Antibody side-chain swaps against Colletotrichum LSm6

The target was the U6 snRNA-associated Sm-like protein LSm6 from Colletotrichum, a member of a family of ring-forming, RNA-binding proteins.

Target sequence: MENGNISQGEGKDPSSFLSDIIGNPVTVKLNSGVVYKGELQSVDGYMNIALEKTEEYVNGVKRRAYGDAFVRGNNVMYISADS

The site lay mostly on β-strands, and the binder was an antibody Fv with a heavy chain (HC) and a light chain (LC).

Starting design: VH: DVQLQESGPSLVKPSQTLSLTCSVTGDSITNDDWSWIRKFPGNRLEYMGYVLFLGDADYNPSLKSRISITRDTSKNQYYLDLNSVTTEDTATYYCANSSFNYWGQGTLVTVSA VL: DIVLTQSPATLSVTPGNSVSLSCRASQSVYMALHWYQQKSHESPRLLIKFASLLYSGIPSRFSGSGSGTDFTLSINSVETEDFGMYFCQQRLEEPLTFGGGTKLEIK

Predicted starting complex, target first:
Amino acid sequence: MENGNISQGEGKDPSSFLSDIIGNPVTVKLNSGVVYKGELQSVDGYMNIALEKTEEYVNGVKRRAYGDAFVRGNNVMYISADS
Amino acid sequence: DVQLQESGPSLVKPSQTLSLTCSVTGDSITNDDWSWIRKFPGNRLEYMGYVLFLGDADYNPSLKSRISITRDTSKNQYYLDLNSVTTEDTATYYCANSSFNYWGQGTLVTVSA
Amino acid sequence: DIVLTQSPATLSVTPGNSVSLSCRASQSVYMALHWYQQKSHESPRLLIKFASLLYSGIPSRFSGSGSGTDFTLSINSVETEDFGMYFCQQRLEEPLTFGGGTKLEIK
């Protein structure tokens, strides 16, 4: 399985976790090392992710204010809820 | 509320540089990335490029390096320079934020001899 | 560049009837497709984000559906203020591109 690294509690599949946190702030780390922080607005079964109010960070430094960003699932290393 | 307003000349001669200003109120331009879009006669929309809040820019390759988008954070403005214009650059020019949920009113620029 | 083809180019409708506008992408854009309305002498107005997410303040008679290459904007019971141009936009990859537009006009 090659859909980035999604770690969550026992007995919960990745899409159920992401569905539960729709509308909430998340952190998405890409395989490139780039980090997006934004509000999760949608996710599909291939871990393609739509974010709002998205900011891009490189080496802990904010680099871009994307707004509405789409992230392809194959580029995702992990996603986590920010709270 | 965020508001954007384009300003600049409405008539530019061929081969000159088209220069426009977008004035932003209601938010700091350092809080977003900012774009230029144009609409040609016949209603075709073209994304021209953006400037990042840090000042770097990225451009539609179709503009053949004729374009420069810059900003001045002290004035809360960002700018479009389009070099070597032709009559095919006649369009209504819009500024917009990264999410395209805030747009200026648009300014018609005619390129004519 | 990803090409977006909108159809029909013009759609005439009597207020009160419902319509659907099509946007077809030259390659999959997943759900990374937005819809905009532009009335005469106005700037574009964001309607739908990410294929189906209704933007804040937009009337619920507007809805979006589709994914991949085929997308639809639906307007249930068209009102007189709905006449104007409608554009789709892909946000999967730069340069961002728009469709050619559909003009919605009174029959």

Numbering is sequential along each chain, and residues without an HC or LC label belong to the target. At the start, the HC lay along the stretch from K62 to D68, which includes the basic residues R63 and R64. The LC covered A50, L51, A69 and F70, along with the acidic E52 and D68.

All structures and outcomes here were computed, and none was tested in the laboratory. Each variant was made from the best design so far, called the template, and compared with it.

1. LC F50L replaced a CDR-L2 ring that rested on A50, L51, D68 and A69. The variant scored far below the template and was dropped. It could not be placed on the target with confidence, so its contacts were unknown. Leucine is also hydrophobic, which suggested that this patch needed the breadth and flat face of the ring.

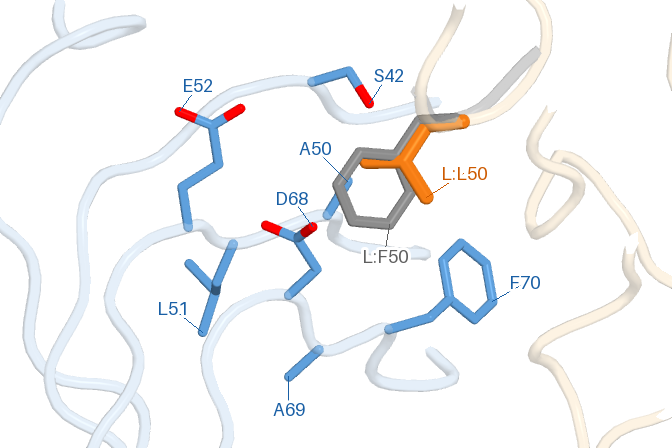
LC F50L, overlaid on the template's pose near target A50, L51, D68 and A69, with the old side chain gray, the new one orange and the target's residues blue. The close-ups each come from a single predicted structure, whose polar contacts are dashed; a bond that most other predictions lack is treated as absent in the text.

2. HC F53V shrank a CDR-H2 residue that lay against K62, R63 and R64. The swap was computed to be favorable, and the variant became the template. Valine kept K62 and R64 and traded R63 for A65, while LC H34 gained a hydrogen bond to D68. The compact, branched side chain may have let the loop settle more comfortably against the strand.

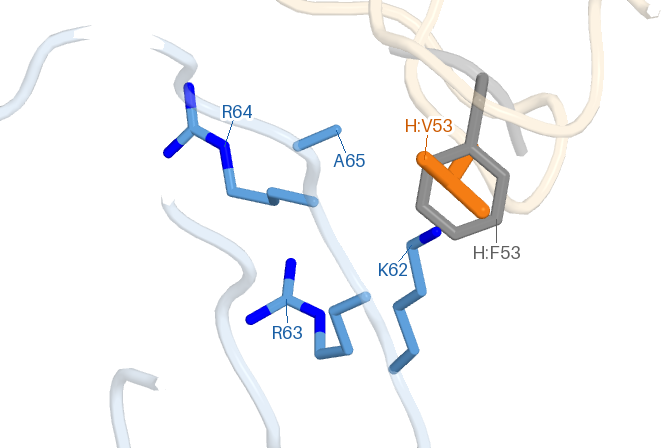
HC F53V with target K62, R63, R64 and A65.

3. HC D58P put proline at a CDR-H2 position that only grazed R64. This scored below the template and was set aside. Proline made equally little contact, but HC V53 lost its packing on R64 and A65, and HC L54 came away from R63. Proline restricts the backbone and lacks an amide hydrogen, so it probably disturbed the loop that presented those residues.

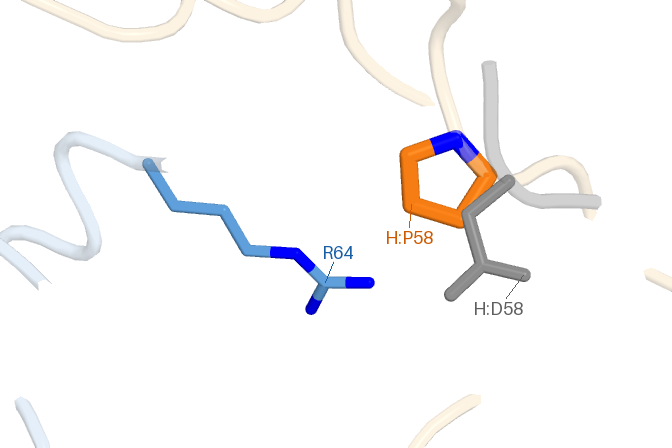
HC D58P beside target R64.

4. LC Y30F removed the hydroxyl from a CDR-L1 tyrosine that touched N48, F70 and R72 and hydrogen-bonded to R72. The variant scored level with the template, so tyrosine stayed. Phenylalanine kept all three packing contacts without the hydrogen bond, implying that the ring did most of the work.

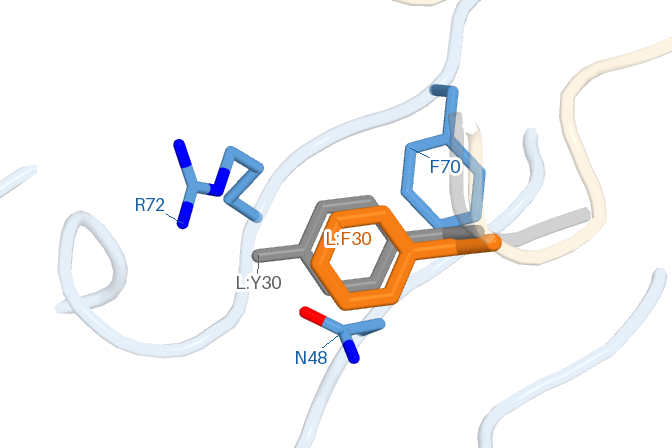
LC Y30F with target N48, F70 and R72.

5. HC L52F enlarged a CDR-H2 side chain that leaned on R64. It scored above the template and was carried forward. Phenylalanine also leaned on R64, while HC Y50 lost both its hydrogen bond and its packing with that arginine. An aromatic face suits arginine's flat, charged guanidinium group, and that pairing may have outweighed the lost contacts.

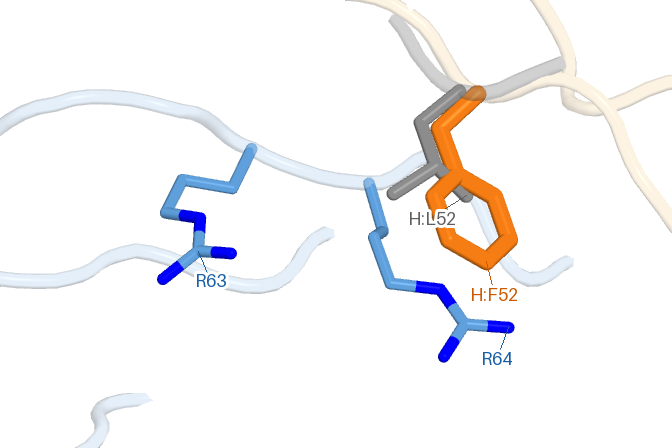
HC L52F with target R63 and R64.

6. HC L54N exchanged a CDR-H2 leucine resting on R63 for a small polar residue. The change was computed to be favorable and joined the template. Asparagine kept the packing and added a backbone-to-backbone hydrogen bond with R63. HC F52 now reached R63 too, and HC S99 packed against D68. Since the new bond involved the main chain, asparagine probably helped through its tolerance of turn geometries that leucine adopts less readily.

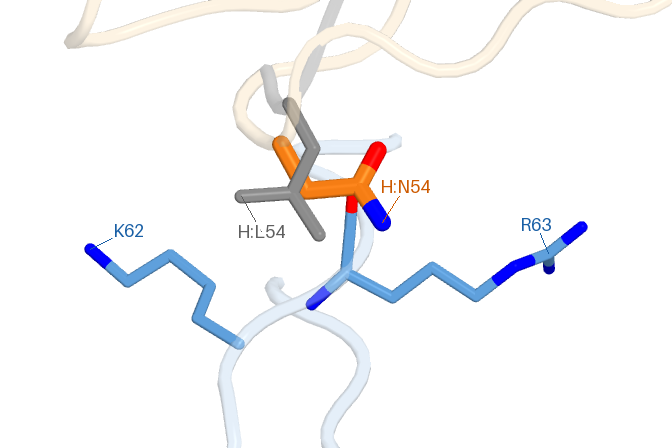
HC L54N with target K62 and R63.

7. HC N31M altered a CDR-H1 residue that scarcely reached A65. The computed effect was neutral, and the template was unchanged. Methionine brushed A65 just as lightly, apparently finding nothing to bury its longer side chain against.

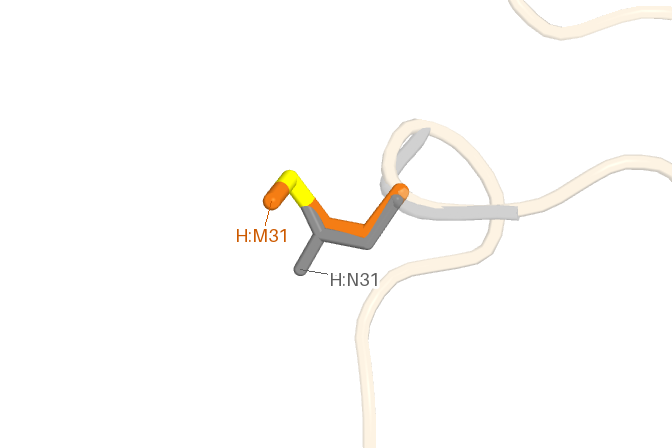
HC N31M, with no target residue near enough to be drawn.

8. LC Y30R put a positive charge in place of the ring that contacted N48, F70 and R72. The variant scored below the template and was not kept. Arginine still touched N48 and F70 but lost R72, and LC H34 lost its bond to D68. Gains elsewhere, including a salt bridge from LC E93 to R72, did not compensate. Loss of the ring was a likely cause, perhaps compounded by repulsion from R72.

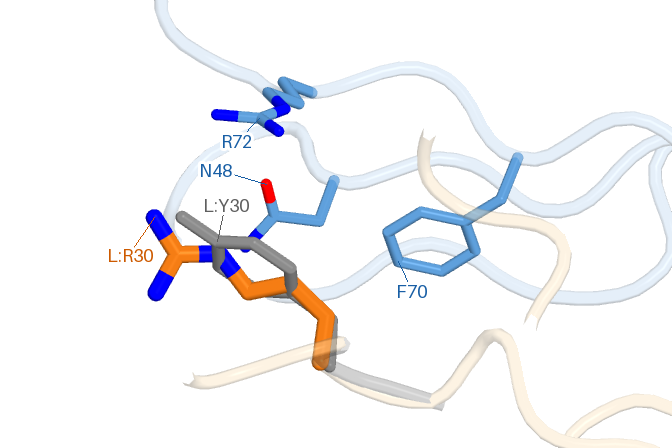
LC Y30R with target N48, F70 and R72.

9. HC D33E added one methylene to a CDR-H1 aspartate. That residue packed against R64 and A65, formed a salt bridge with R64, and hydrogen-bonded to the A65 backbone through both its side chain and its main chain. The swap was computed to be strongly unfavorable, and aspartate stayed. Glutamate preserved the packing and salt bridge but lost both bonds to A65. CDR-H2 loosened as well, with HC N54 losing its backbone bond to R63. The charge was the same, so the extra length had probably pushed the loops out of register with the strand.

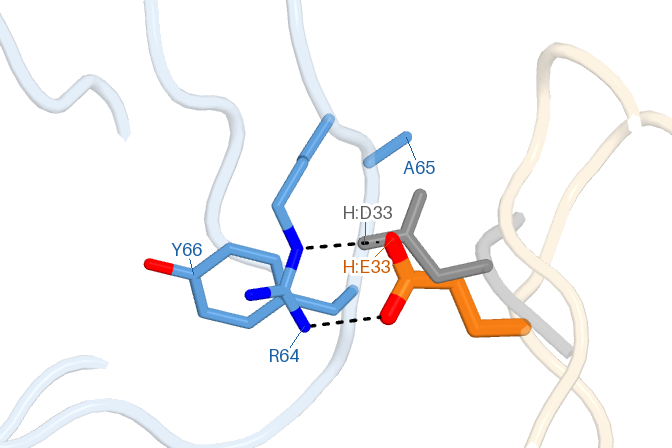
HC D33E with target R64, A65 and Y66.

10. HC N54W placed the largest side chain where asparagine had packed on R63 and paired with its backbone. It scored far below the template and was discarded. Tryptophan still touched R63 but hydrogen-bonded to the K62 backbone instead. HC D33 lost its main-chain bond to A65, HC F52 left R63, and HC S99 lost a hydrogen bond to D68. Together with the leucine result, this suggested that hydrophobic bulk here interfered with backbone pairing.

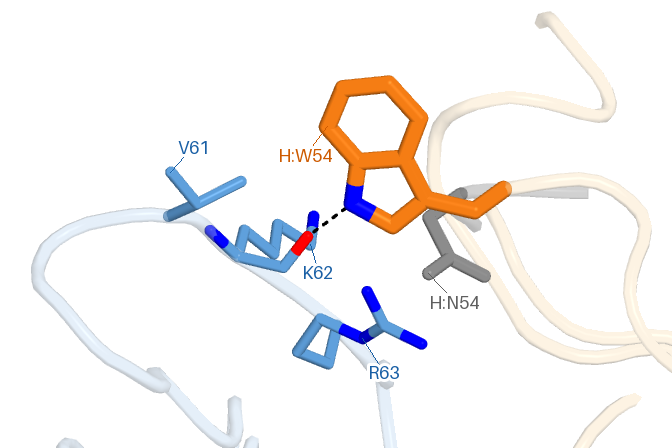
HC N54W with target V61, K62 and R63.

11. HC F52E substituted an acid for the ring lying against R63 and R64. The result was computed to be highly unfavorable, so phenylalanine remained. The glutamate touched only R64 and formed no salt bridge. HC Y50 regained its contacts with R64, but HC N54 lost hold of R63 and HC S99 lost a bond to D68. Opposite charge apparently could not stand in for a broad packing surface, especially with R64 already paired to other acids.

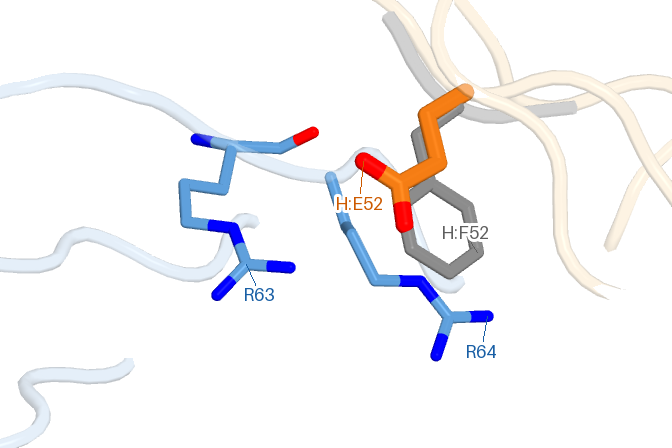
HC F52E with target R63 and R64.

12. LC E94T removed a CDR-L3 carboxylate that formed a salt bridge with R64. The variant scored below the template and went no further. Threonine made no lasting contact with the target, and contacts from HC F52 to R63, LC Y30 to N48 and LC H34 to D68 also disappeared. The salt bridge had probably helped hold both chains in position.

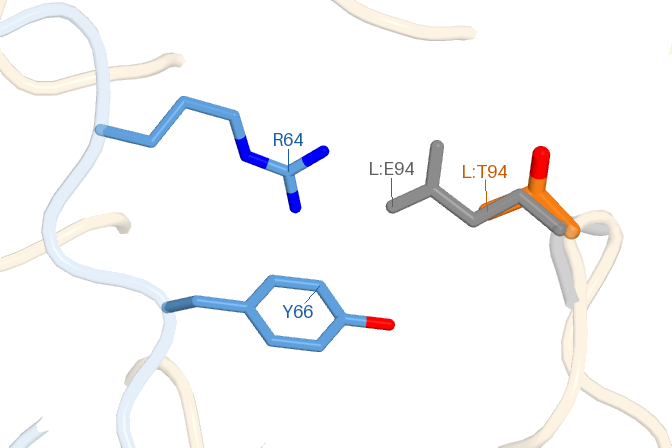
LC E94T with target R64 and Y66.

13. HC F52L restored the original leucine in place of the ring spanning R63 and R64. The reversion was computed to be unfavorable and was not adopted. Leucine reached only R64. HC D58 gained a salt bridge to R64, but HC D33 lost its main-chain bond to A65, and the CDR-H3 serines lost contacts with Y66 and D68. Phenylalanine had thus scored above leucine in two backgrounds, supporting a preference for a ring beside these arginines.

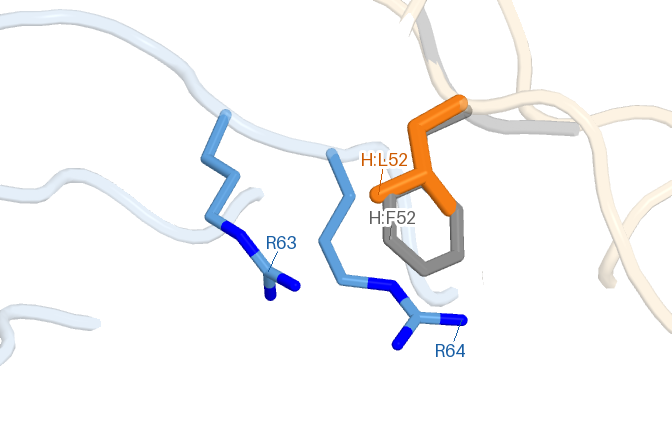
HC F52L with target R63 and R64.

14. HC D32L made a CDR-H1 position hydrophobic where aspartate had only skimmed A65. It scored about the same as the template, which was retained. Leucine stayed just as peripheral, and LC H34 lost its bond to D68 without evident cost. This side chain seemed to matter little to the interface.

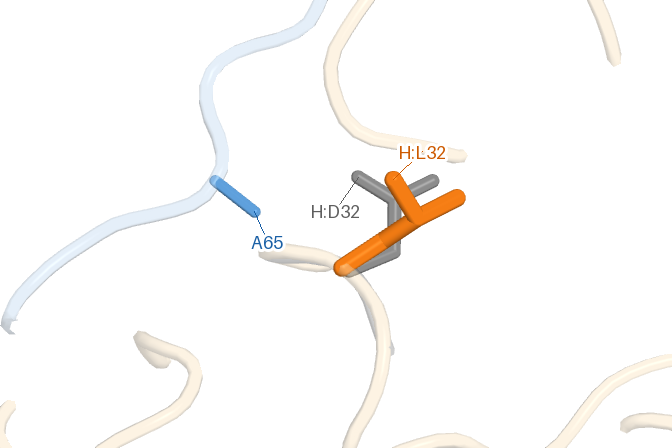
HC D32L beside target A65.

15. LC M31T shortened a CDR-L1 residue that rested on F70. The variant scored above the template and replaced it. Threonine only brushed S42 and F70, but LC F50 gained packing on Q41 and LC E93 formed a salt bridge with R72, while LC Y30 gave up its hydrogen bond to R72. Threonine's own contacts did not explain the gain, though its smaller size may have let its neighbors seat better.

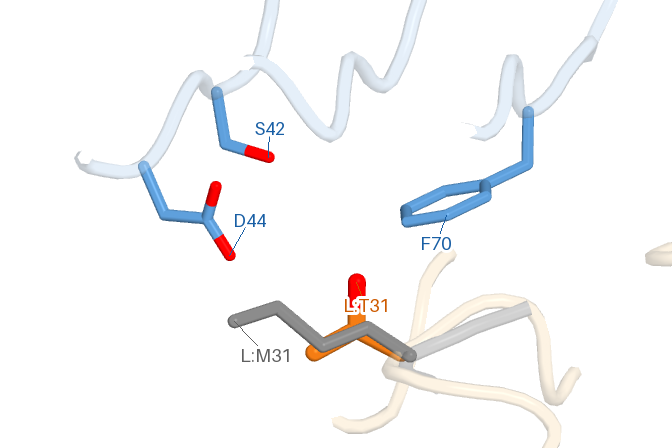
LC M31T with target S42, D44 and F70.

16. LC Y30D introduced a short acid in place of the tyrosine, which now lay against N48 and F70. This was computed to be unfavorable, and tyrosine was kept. Aspartate touched only F70 and made no salt bridge with nearby R72. Both charges had fared worse here while phenylalanine was tolerated, pointing to the aromatic ring as the useful feature.

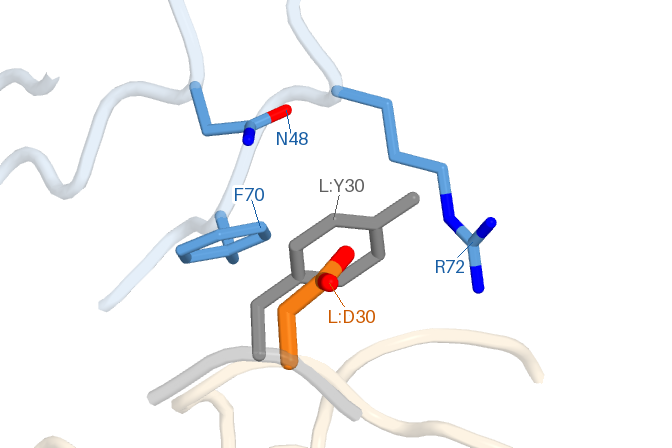
LC Y30D with target N48, F70 and R72.

The best design overall carried HC L52F + F53V + L54N and LC M31T. It scored far above the starting design, and its interface was predicted with confidence.

Final design: VH: DVQLQESGPSLVKPSQTLSLTCSVTGDSITNDDWSWIRKFPGNRLEYMGYVFVNGDADYNPSLKSRISITRDTSKNQYYLDLNSVTTEDTATYYCANSSFNYWGQGTLVTVSA VL: DIVLTQSPATLSVTPGNSVSLSCRASQSVYTALHWYQQKSHESPRLLIKFASLLYSGIPSRFSGSGSGTDFTLSINSVETEDFGMYFCQQRLEEPLTFGGGTKLEIK

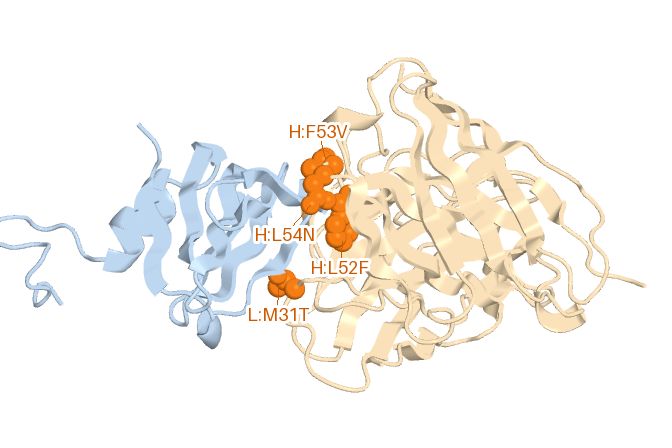
The final complex, with the target pale blue, the binder pale orange and the side chains that differ from the start shown as orange spheres.

Against this target, the predictions favored an HC that fitted closely along the backbone from R63 to D68. That meant aspartate at HC 33, an aromatic ring at HC 52, compact valine at HC 53 and asparagine at HC 54, with an acid at LC 94 also engaging R64. On the LC side, they favored phenylalanine at LC 50 over A50, L51 and A69, a ring at LC 30 against N48 and F70, and threonine over methionine at LC 31.

HC S98 and S99 and LC H34, K49 and R91 supplied polar contacts around E52, Y66 and D68, and LC L92 and E93 met R72, although none of these was varied. HC 31 and 32 tolerated the swaps tried. The predictions argued against lengthening the HC 33 acid, adding bulk at HC 54, putting proline at HC 58, removing the LC 94 charge, or trading the rings at HC 52, LC 30 and LC 50 for non-aromatic side chains, even where an opposite charge lay nearby.